Target, the glycine cleavage system transcriptional repressor from Alteromonadaceae: MKTVILTMLGQDKPGIVQTIASVVQRHQGNWLASNFAHMGGHFTGFVEVRLPAEQLDSLVTELDQMPELNIKLVEAEVPHPSTSHHVELEVTGNDRPGIVQQITGALQQFDINILRFESLCESAPNWGSDLFRARFELAVADNIQVEELQEAVENLANDLMVDVQWQGKP
Binder, the 69-residue minibinder that served as the first parent sequence: SKYLSQETRNRIFKYLKEAKKEYKEFKIELRVVETDKGRFADIIVKDKNGKEYEKIQKIVRDRVKEIIQ

Predicted starting complex, target first:
Amino acid sequence: MKTVILTMLGQDKPGIVQTIASVVQRHQGNWLASNFAHMGGHFTGFVEVRLPAEQLDSLVTELDQMPELNIKLVEAEVPHPSTSHHVELEVTGNDRPGIVQQITGALQQFDINILRFESLCESAPNWGSDLFRARFELAVADNIQVEELQEAVENLANDLMVDVQWQGKP
Amino acid sequence: SKYLSQETRNRIFKYLKEAKKEYKEFKIELRVVETDKGRFADIIVKDKNGKEYEKIQKIVRDRVKEIIQ
Repeated sequence: MKTVILTMLGQDKPGIVQTIASVVQRHQGNWLASNFAHMGGHFTGFVEVRLPAEQLDSLVTELDQMPELNIKLVEAEVPHPSTSHHVELEVTGNDRPGIVQQITGALQQFDINILRFESLCESAPNWGSDLFRARFELAVADNIQVEELQEAVENLANDLMVDVQWQGKP
Repeated sequence: SKYLSQETRNRIFKYLKEAKKEYKEFKIELRVVETDKGRFADIIVKDKNGKEYEKIQKIVRDRVKEIIQ
């Protein structure tokens, strides 16, 4: 058995996820983790698949035959159980060039790992600027104070508001 | 459809950060909401269960209105 990560980009079409899922199943693949999005008329994302090693070449061959879909595949490393604490950080602020670079630069000082990152910009006529919103899921070592993370990001600018919480069970 | 100045937006963010410290058990959000008249930035205050908490929401909104004036 091998675990692979497929990344893909293509033109968004109805049924594209079902089509990919059928291909995966034909090669005895088990669909594990995935995240896909529609952005600007395109379909993009990734999926983790576990399948028999002898099926890998045929899976890649069939996926490469799919029109309008650019696919890359890497073999996954052996998963490690997480021993770090997870923290969710949410940022709201006025959008500006470099805002993500500034935020991630501040976080980098704490020697942390960003496990997930989502962001968006939204405009509103009554605000006068685009609003930037982001959500980070972070793996932090036990010795890190989450209040220091929050302060480091908020100190980048007067117009950044940050919420931090421990990732507990729902 | 009036735009806020950068100075006014900064003052609003400064107040919202202060309000977050005062109302620690609540989540204060600045969000873009959609209505049938368009998209607007609005302030939402939620308790720890994720439900809107109108009493504090009104206090925060009223203070922001004072900053805008």

Every structure and every outcome below was computed by a prediction model, and none has been tested at the bench.

The site on the target centred on Trp127, a large aromatic residue in a loop running from Ser123 to Ser129. Around it lay strand residues (Glu90, Thr92 to Asn94, Glu122, Leu131, Arg133 and Leu160 to Asp163), the loop residues Asn158 and Asp159, and Glu154 on a helix. The surface was therefore mixed: greasy patches at Trp127, Leu131, Leu160 and Met161, with acidic residues scattered between them.

The binder met this site with its first loop, its first helix and two strands. Leu4, Arg9, Ile12, Phe13, Leu30 and Ala41 all packed against Trp127, while several lysines and arginines faced the target's acids and exposed backbone. Each mutant below carried two changes and was compared with the parent sequence of that moment.

## Mutant 1: Lys17 and Arg39

The changes were tyrosine in place of Lys17 and asparagine in place of Arg39. On the binder's first helix, the Lys17 side chain hydrogen-bonded to the target backbone at Ala157, Asn158 and Leu160. Arg39, on the second strand, formed a salt bridge with the target's Glu122.

The modelled interaction got weaker, so the parent sequence stayed. Tyr17 packed on Glu154, Leu160 and Met161 but kept only the backbone bond at Leu160, and Asn39 merely grazed the loop at Ser123 to Pro125. Asparagine has no charge to pair with Glu122, which may have contributed.

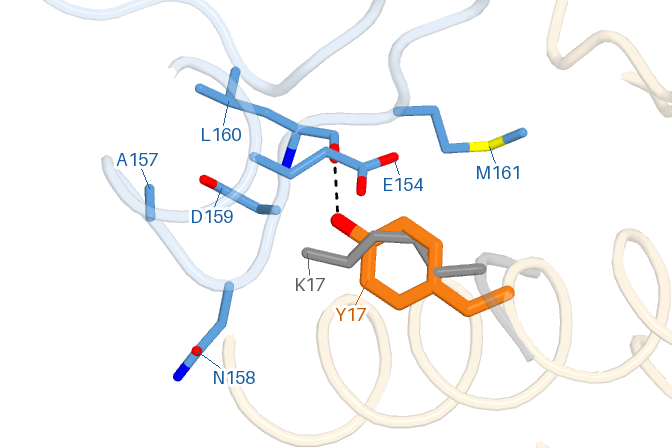
Tyrosine in place of Lys17, with the old side chain in gray, the new one in orange and target residues including Glu154, Leu160 and Met161 in blue. The close-ups each come from a single predicted structure, whose polar contacts are dashed; the text goes by what most predictions agree on, which may be fewer bonds.

## Mutant 2: Phe13 and Lys17

Here tyrosine took the place of Phe13 and methionine that of Lys17. Phe13, mid-helix, packed on the target's Thr92, Gly93, Trp127, Asp159 and Met161. Lys17 again started with its three backbone hydrogen bonds.

This pair also weakened the predicted interaction, and neither change was kept. Tyr13 held most of the old packing and gained a hydrogen bond to the backbone of Asn94, while Met17 packed only on Met161. A likely reason is that methionine cannot replace lysine's hydrogen bonds to the target backbone.

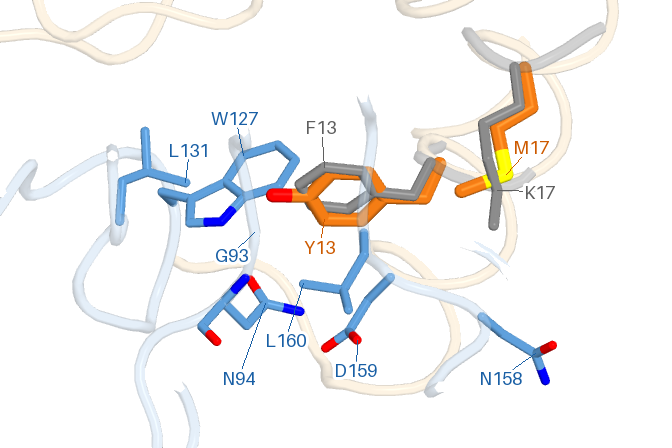
Tyrosine in place of Phe13 and methionine in place of Lys17, near target residues Gly93, Asn94, Trp127 and Leu160.

## Mutant 3: Lys2 and Phe40

Threonine replaced Lys2, which sat in the first loop and only brushed the target's Pro125 and Asn126. Histidine replaced Phe40, a second-strand residue packed on Asn126.

The modelled interaction was essentially unchanged, and the parent sequence was retained. Thr2 touched the same two residues just as lightly, and His40 made only glancing contact with Ala124 and Asn126. Binder residue Val32 gained packing on Leu131, which may have offset what Phe40 lost.

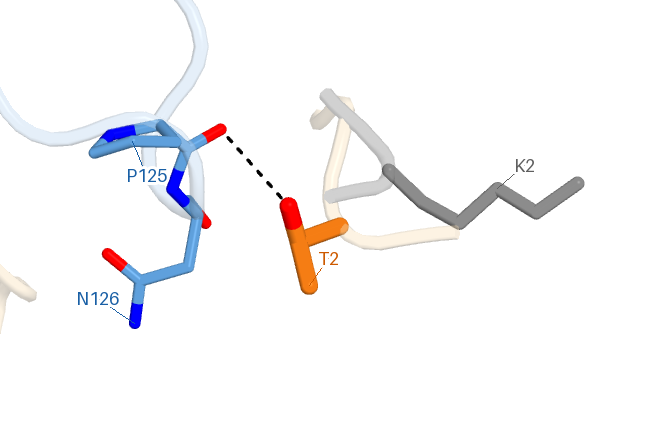
Threonine in place of Lys2, near target residues Pro125 and Asn126.

## Mutant 4: Gln6 and Ile28

Glutamate replaced Gln6 on the first helix, which had no lasting contact with the target. Leucine replaced Ile28 on the first strand, which lay at the fringe of Met161 and Asp163.

Predicted strength hardly moved, and the parent sequence carried on. Glu6 still had no steady partner, and Leu28 stayed at the same fringe. Leucine and isoleucine are similar in size and greasiness, so little difference would be expected there.

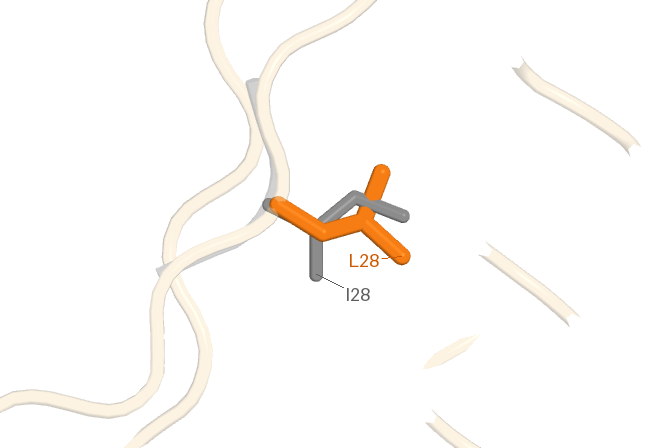
Leucine in place of Ile28, with no target residue close enough to be drawn.

## Mutant 5: Leu16 and Lys17

Phenylalanine went in for Leu16, a helix residue packed on the target's Met161. Serine went in for its neighbour Lys17, with its hydrogen bonds to the backbone of Ala157, Asn158 and Leu160.

The computed interaction became weaker, and both changes were dropped. Phe16 still packed on Met161, and Phe13 added contact with Leu160, but Ser17 found no steady partner. Serine is probably too short to reach what lysine reached.

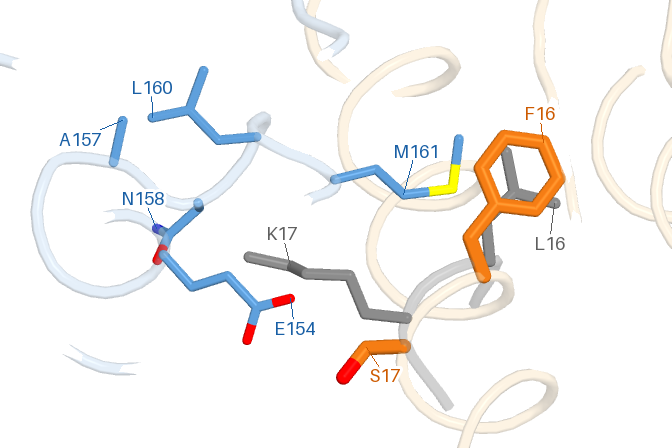
Serine in place of Lys17 and phenylalanine in place of Leu16, near target residues Glu154, Asn158, Leu160 and Met161.

## Mutant 6: Leu4 and Arg39

Methionine replaced Leu4, a loop residue packed on Trp127, and histidine replaced Arg39, the partner of Glu122.

The model saw about the same strength as before, so the parent sequence did not change. Met4 kept the contact with Trp127, as might be expected of another greasy side chain. His39 lost the salt bridge and only skimmed Ser123 to Pro125, while Val32 gained contact with Leu131.

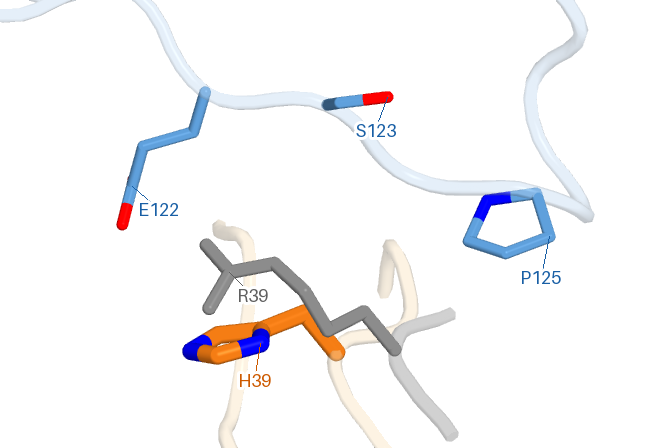
Histidine in place of Arg39, near target residues Glu122, Ser123 and Pro125.

## Mutant 7: Arg39 and Ala41

Tyrosine replaced Arg39, with its salt bridge to Glu122, and arginine replaced Ala41. Ala41 sat on the second strand, where its backbone hydrogen-bonded to Asn126 and its small side chain packed on Trp127.

The predicted interaction collapsed to a much weaker one, and the parent sequence was kept. The model did not settle on a reliable placement, so no new contacts can be described. Arginine's bulk and charge may not have fitted where alanine had been, though the two changes were not separated.

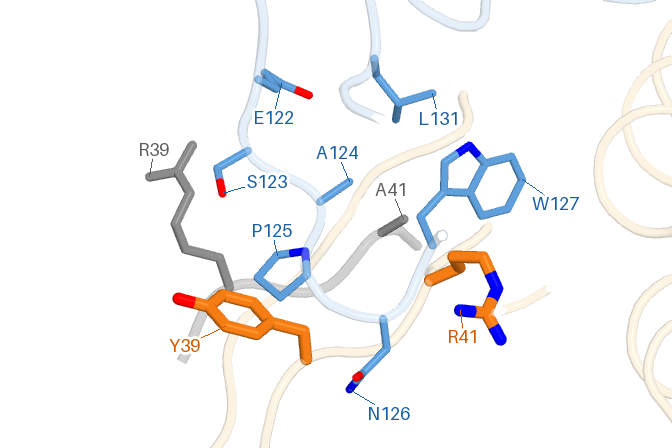
Arginine in place of Ala41 and tyrosine in place of Arg39, near target residues Glu122, Asn126 and Trp127.

## Mutant 8: Arg9 and Lys20

Lysine replaced Arg9, a helix residue that packed on Trp127 and hydrogen-bonded to the backbone of Gly128. Leucine replaced Lys20, further along the helix, which packed on Met161, hydrogen-bonded to the backbone of Val162 and formed a salt bridge with Asp163.

The modelled interaction got stronger, and Lys9 and Leu20 both passed into the new parent sequence. Lys9 hydrogen-bonded to Ser129 and to the backbone of Trp127 while still packing on that ring. Leu20 now packed on Asp163. Elsewhere, Gln6 gained a hydrogen bond to Asp159, Asn10 packed on Asn158, and Phe13 reached Leu160, while Lys27 lost its salt bridge with Glu90. These gains may outweigh the lost charge pairs, but the contacts do not show which change mattered more.

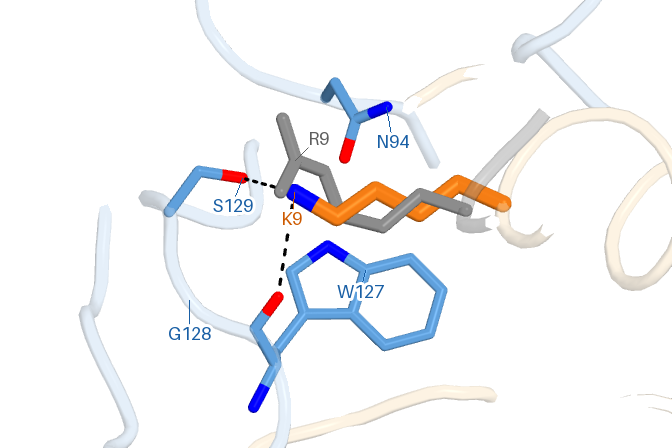
Lysine in place of Arg9, near target residues Asn94, Trp127, Gly128 and Ser129.

## Mutant 9: Leu16 and Phe40

Valine replaced Leu16, which packed on Met161, and threonine replaced Phe40, which packed on Asn126.

Predicted strength dropped sharply, and the parent sequence from mutant 8 stayed. No dependable placement emerged to show new contacts. Both new side chains are smaller than the old ones, so lost packing is a plausible cause, from either position or both.

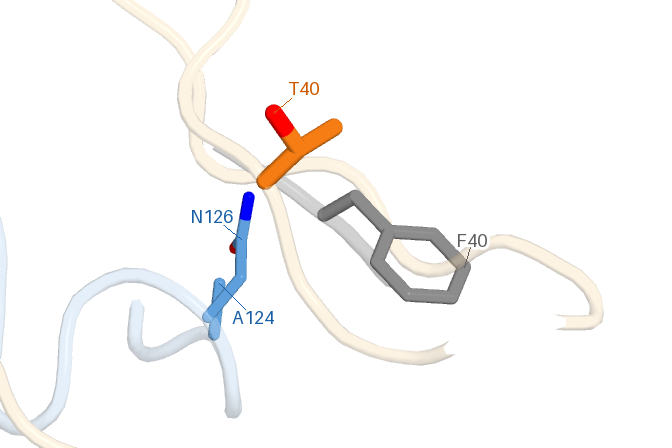
Threonine in place of Phe40, laid onto the earlier design's pose, near target residues Ala124 and Asn126.

## Mutant 10: Asn10 and Leu30

Histidine replaced Asn10, which packed on the target's Asn158 from the first helix. Alanine replaced Leu30, a first-strand residue packed on Trp127 and Leu131.

The modelled interaction was much weaker, and neither change survived. The model offered no trustworthy arrangement of the pair. Alanine has far less greasy surface than leucine to set against Trp127 and Leu131, which may explain part of the fall.

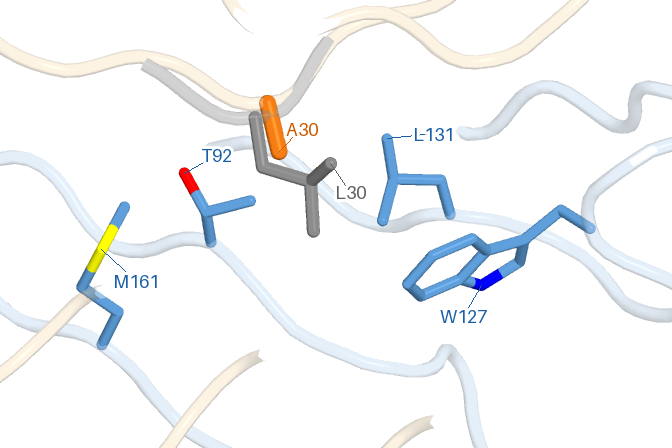
Alanine in place of Leu30, near target residues Thr92, Trp127, Leu131 and Met161.

## Mutant 11: Lys17 and Ala41

Tryptophan replaced Lys17, which in this parent sequence packed on Glu154 and Met161 and hydrogen-bonded to the backbone of Leu160. Asparagine replaced Ala41, with its backbone bond to Asn126 and its packing on Trp127.

The result was a far weaker predicted interaction, and the parent sequence held. With no reliable pose, the new contacts are unknown. Tryptophan is bulky and lacks lysine's charge, one possible reason among others.

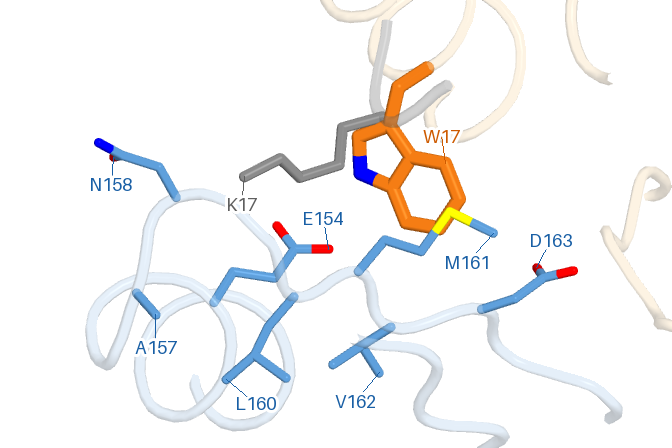
Tryptophan in place of Lys17, laid onto the earlier design's pose, near target residues Glu154, Leu160, Met161 and Asp163.

## Mutant 12: Phe13 and Ala41

Lysine replaced Phe13, which packed on Thr92, Gly93, Trp127, Asp159, Leu160 and Met161. Tyrosine replaced Ala41, beside Asn126 and Trp127.

The computed interaction weakened greatly, leaving the parent sequence in place. The model could not place the mutant with confidence. Lysine would give up an aromatic ring amid largely greasy contacts, a likely cost, although Tyr41 may share the blame.

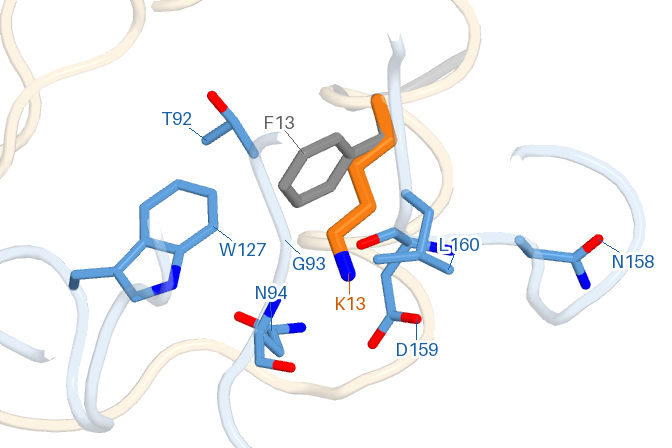
Lysine in place of Phe13, laid onto the earlier design's pose, near target residues Thr92, Gly93, Trp127 and Leu160.

## Mutant 13: Leu4 and Ala41

Arginine replaced Leu4, which packed on Trp127, and aspartate replaced Ala41, which touched the same ring and bonded to Asn126 through its backbone.

Again the modelled interaction was much weaker, and the parent sequence was kept. No pose was firm enough to read. Both changes put a charge where an uncharged side chain had met Trp127, which probably suited that ring poorly.

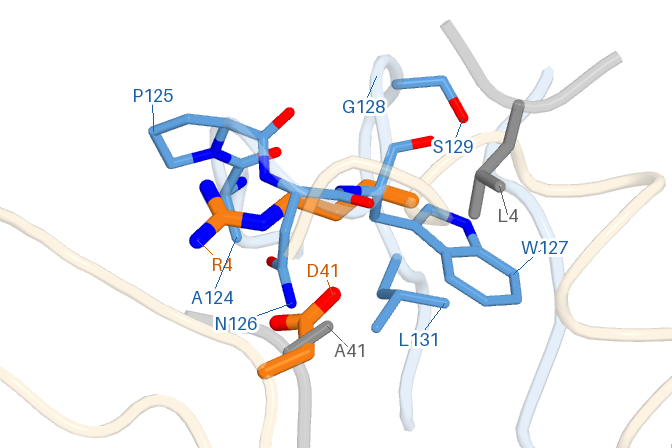
Aspartate in place of Ala41 and arginine in place of Leu4, near target residues Asn126, Trp127 and Gly128.

## Mutant 14: Lys27 and Val32

Glutamine replaced Lys27, a first-strand residue now packed on the target's Gln165. Tryptophan replaced Val32, on the same strand, which packed on Glu122 and Ala124.

Predicted strength fell by a large margin, and both changes were discarded. The model gave no clear picture of the altered interface. Tryptophan is much larger than valine and may not have fitted against Glu122 and Ala124.

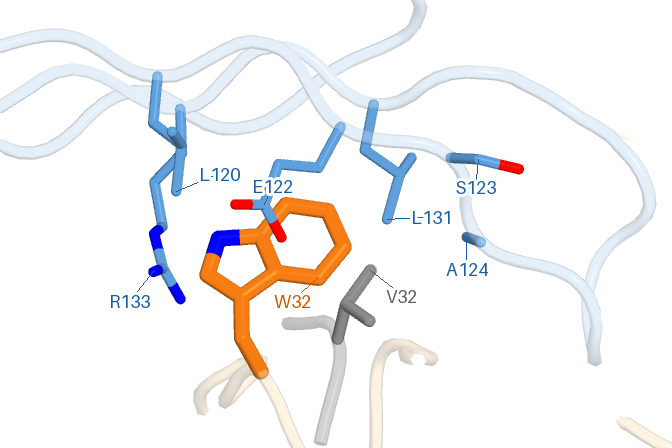
Tryptophan in place of Val32, near target residues Glu122, Ala124, Leu131 and Arg133.

## Mutant 15: Leu4 and Leu20

Threonine replaced Leu4, in contact with Trp127, and glutamine replaced Leu20, which packed on Asp163.

The modelled interaction got weaker, so both leucines stayed. Thr4 had no steady contact, while Gln20 packed on Met161 instead of Asp163. Lys27 recovered its salt bridge with Glu90, and Ile28 gained Met161, yet these did not make up the difference. Threonine, smaller and more polar than leucine, was probably a poor match for Trp127.

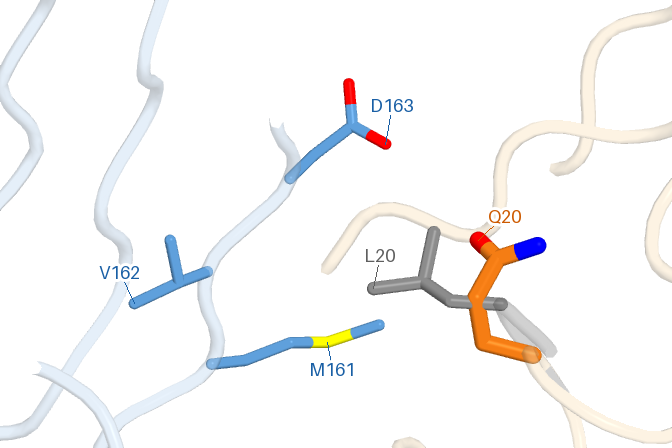
Glutamine in place of Leu20, near target residues Met161, Val162 and Asp163.

## Mutant 16: Lys9 and Ala41

Alanine replaced Lys9, which packed on Trp127 and hydrogen-bonded to its backbone and to Ser129. Valine replaced Ala41, packed on the other strand against Trp127.

This mutant was predicted to interact far more weakly, and the parent sequence remained. Its placement was too uncertain to list contacts. Alanine cannot make lysine's side-chain hydrogen bonds, which may be one cause; the share due to Val41 is unknown.

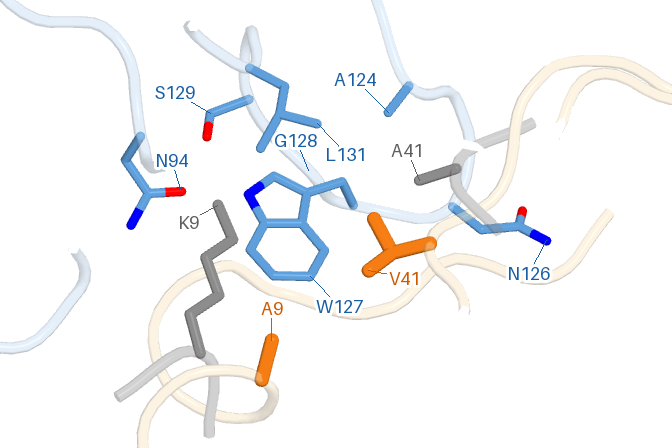
Valine in place of Ala41 and alanine in place of Lys9, near target residues Asn126, Trp127 and Ser129.

## Mutant 17: Asn10 and Val32

Aspartate replaced Asn10, which packed on Asn158, and proline replaced Val32, which packed on Glu122 and Ala124 from the first strand.

A much weaker modelled interaction followed, and neither change was adopted. No convincing pose was available. Proline commonly disturbs strands, so it may have upset the binder's own fold as well as its contacts.

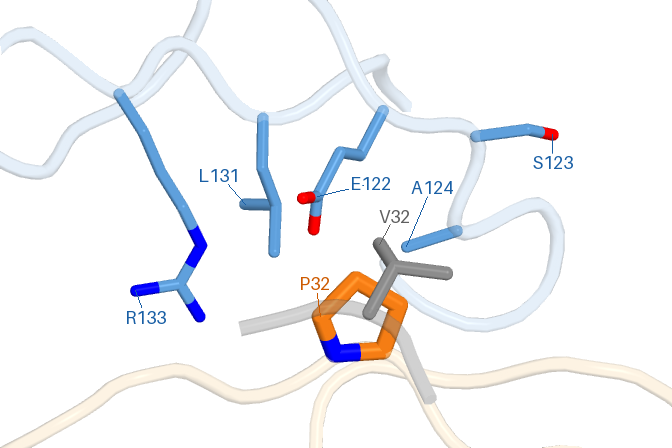
Proline in place of Val32, near target residues Glu122, Ala124, Leu131 and Arg133.

## Mutant 18: Gln6 and Ala41

Glutamate replaced Gln6, which in this parent sequence hydrogen-bonded to the target's Asp159. Glycine replaced Ala41, at Asn126 and Trp127.

The predicted interaction was again much weaker, and the parent sequence stood. The model left the new contacts unresolved. Glutamate would bring a negative charge towards Asp159, which is also negative, but glycine's effect cannot be separated from it.

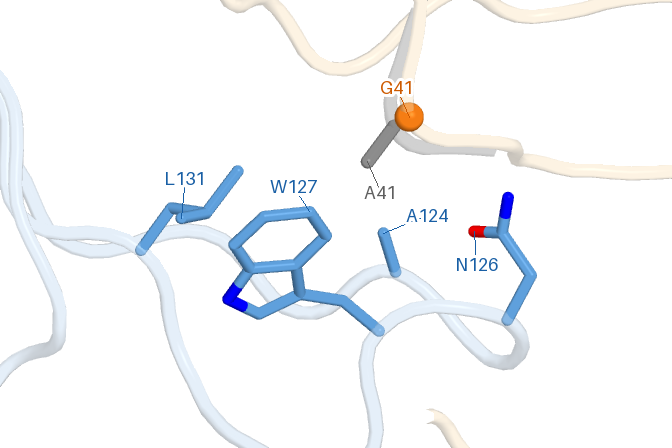
Glycine in place of Ala41, near target residues Ala124, Asn126, Trp127 and Leu131.

## Mutant 19: Leu4 and Lys9

Isoleucine replaced Leu4, which packed on Trp127. Phenylalanine replaced Lys9, with its packing on Trp127 and its hydrogen bonds to that residue's backbone and to Ser129.

The modelled interaction got stronger, and Ile4 and Phe9 entered the parent sequence. Ile4 kept its hold on Trp127, and Phe9 packed on Asn94, Trp127, Gly128 and Ser129. Lys2 also packed on Asn126 and formed backbone-to-backbone hydrogen bonds with Pro125 and Gly128. Phe13 lost Thr92, Lys17 lost its bond at Leu160, and Lys27 lost Gln165. An aromatic ring beside Trp127 probably helped, though the two changes were made together.

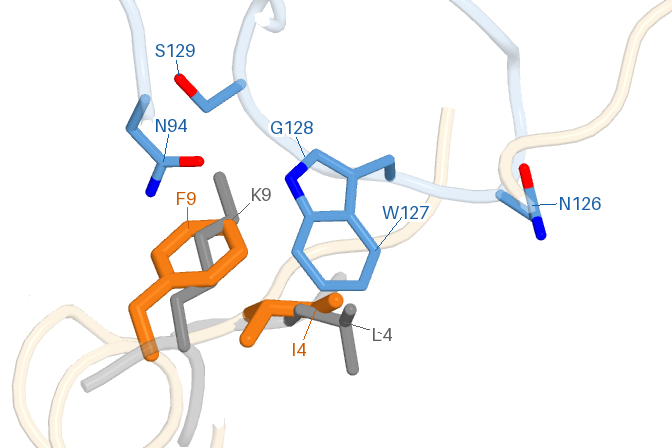
Phenylalanine in place of Lys9 and isoleucine in place of Leu4, near target residues Asn94, Trp127, Gly128 and Ser129.

## The best design

Mutant 19 was the overall best, and its modelled interaction was far stronger than that of the starting design. It differed from the start at three positions: Ile4, Phe9 and Leu20.

Final sequence: SKYISQETFNRIFKYLKEALKEYKEFKIELRVVETDKGRFADIIVKDKNGKEYEKIQKIVRDRVKEIIQ

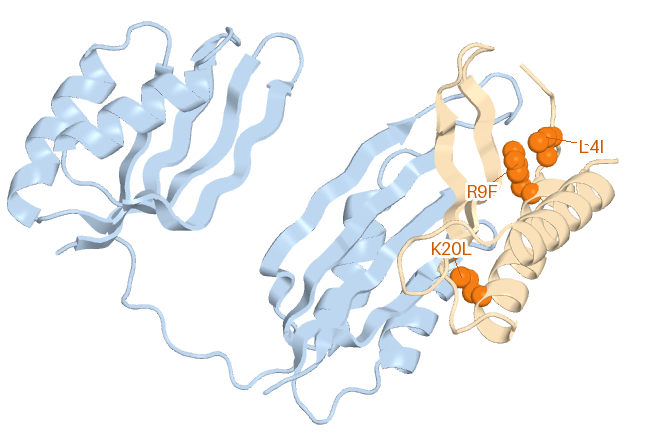
The whole final complex, with the target in pale blue, the binder in pale orange and the side chains that differ from the start as orange spheres.

## What this target wants from a binder

The predictions favored a greasy cluster around the target's Trp127. Position 4 accepted leucine, methionine or isoleucine, whereas threonine and arginine appeared only in weaker mutants. Position 9 did best with phenylalanine, and alanine there came with a large loss. Phe13 and Leu30 looked worth keeping, as did Leu16 against Met161. Leu20 belonged to both improved designs, despite giving up lysine's salt bridge with Asp163.

Ala41 deserved the most caution. Arginine, asparagine, tyrosine, aspartate, valine and glycine all appeared there in much weaker mutants, but always beside a second change, so the evidence is consistent rather than conclusive. Lys17 was similar: tyrosine, methionine, serine and tryptophan all came with losses, which favors a long, positively charged side chain near Glu154 and the backbone around Leu160.

Val32 was best left as a modest greasy residue, since tryptophan and proline both accompanied large losses. Asn10 also looked better unchanged, with the same doubt about its partners. The Arg39 salt bridge with Glu122 seemed helpful but not essential, because histidine there, paired with Met4, cost almost nothing. Position 40 tolerated histidine in one pair, while threonine appeared in a much weaker one.

In short, the predictions favored greasy or aromatic side chains around Trp127 and Met161, a small residue at position 41 and a lysine at position 17. They spoke against charges pressed on Trp127 and against trimming the large greasy residues that surround it.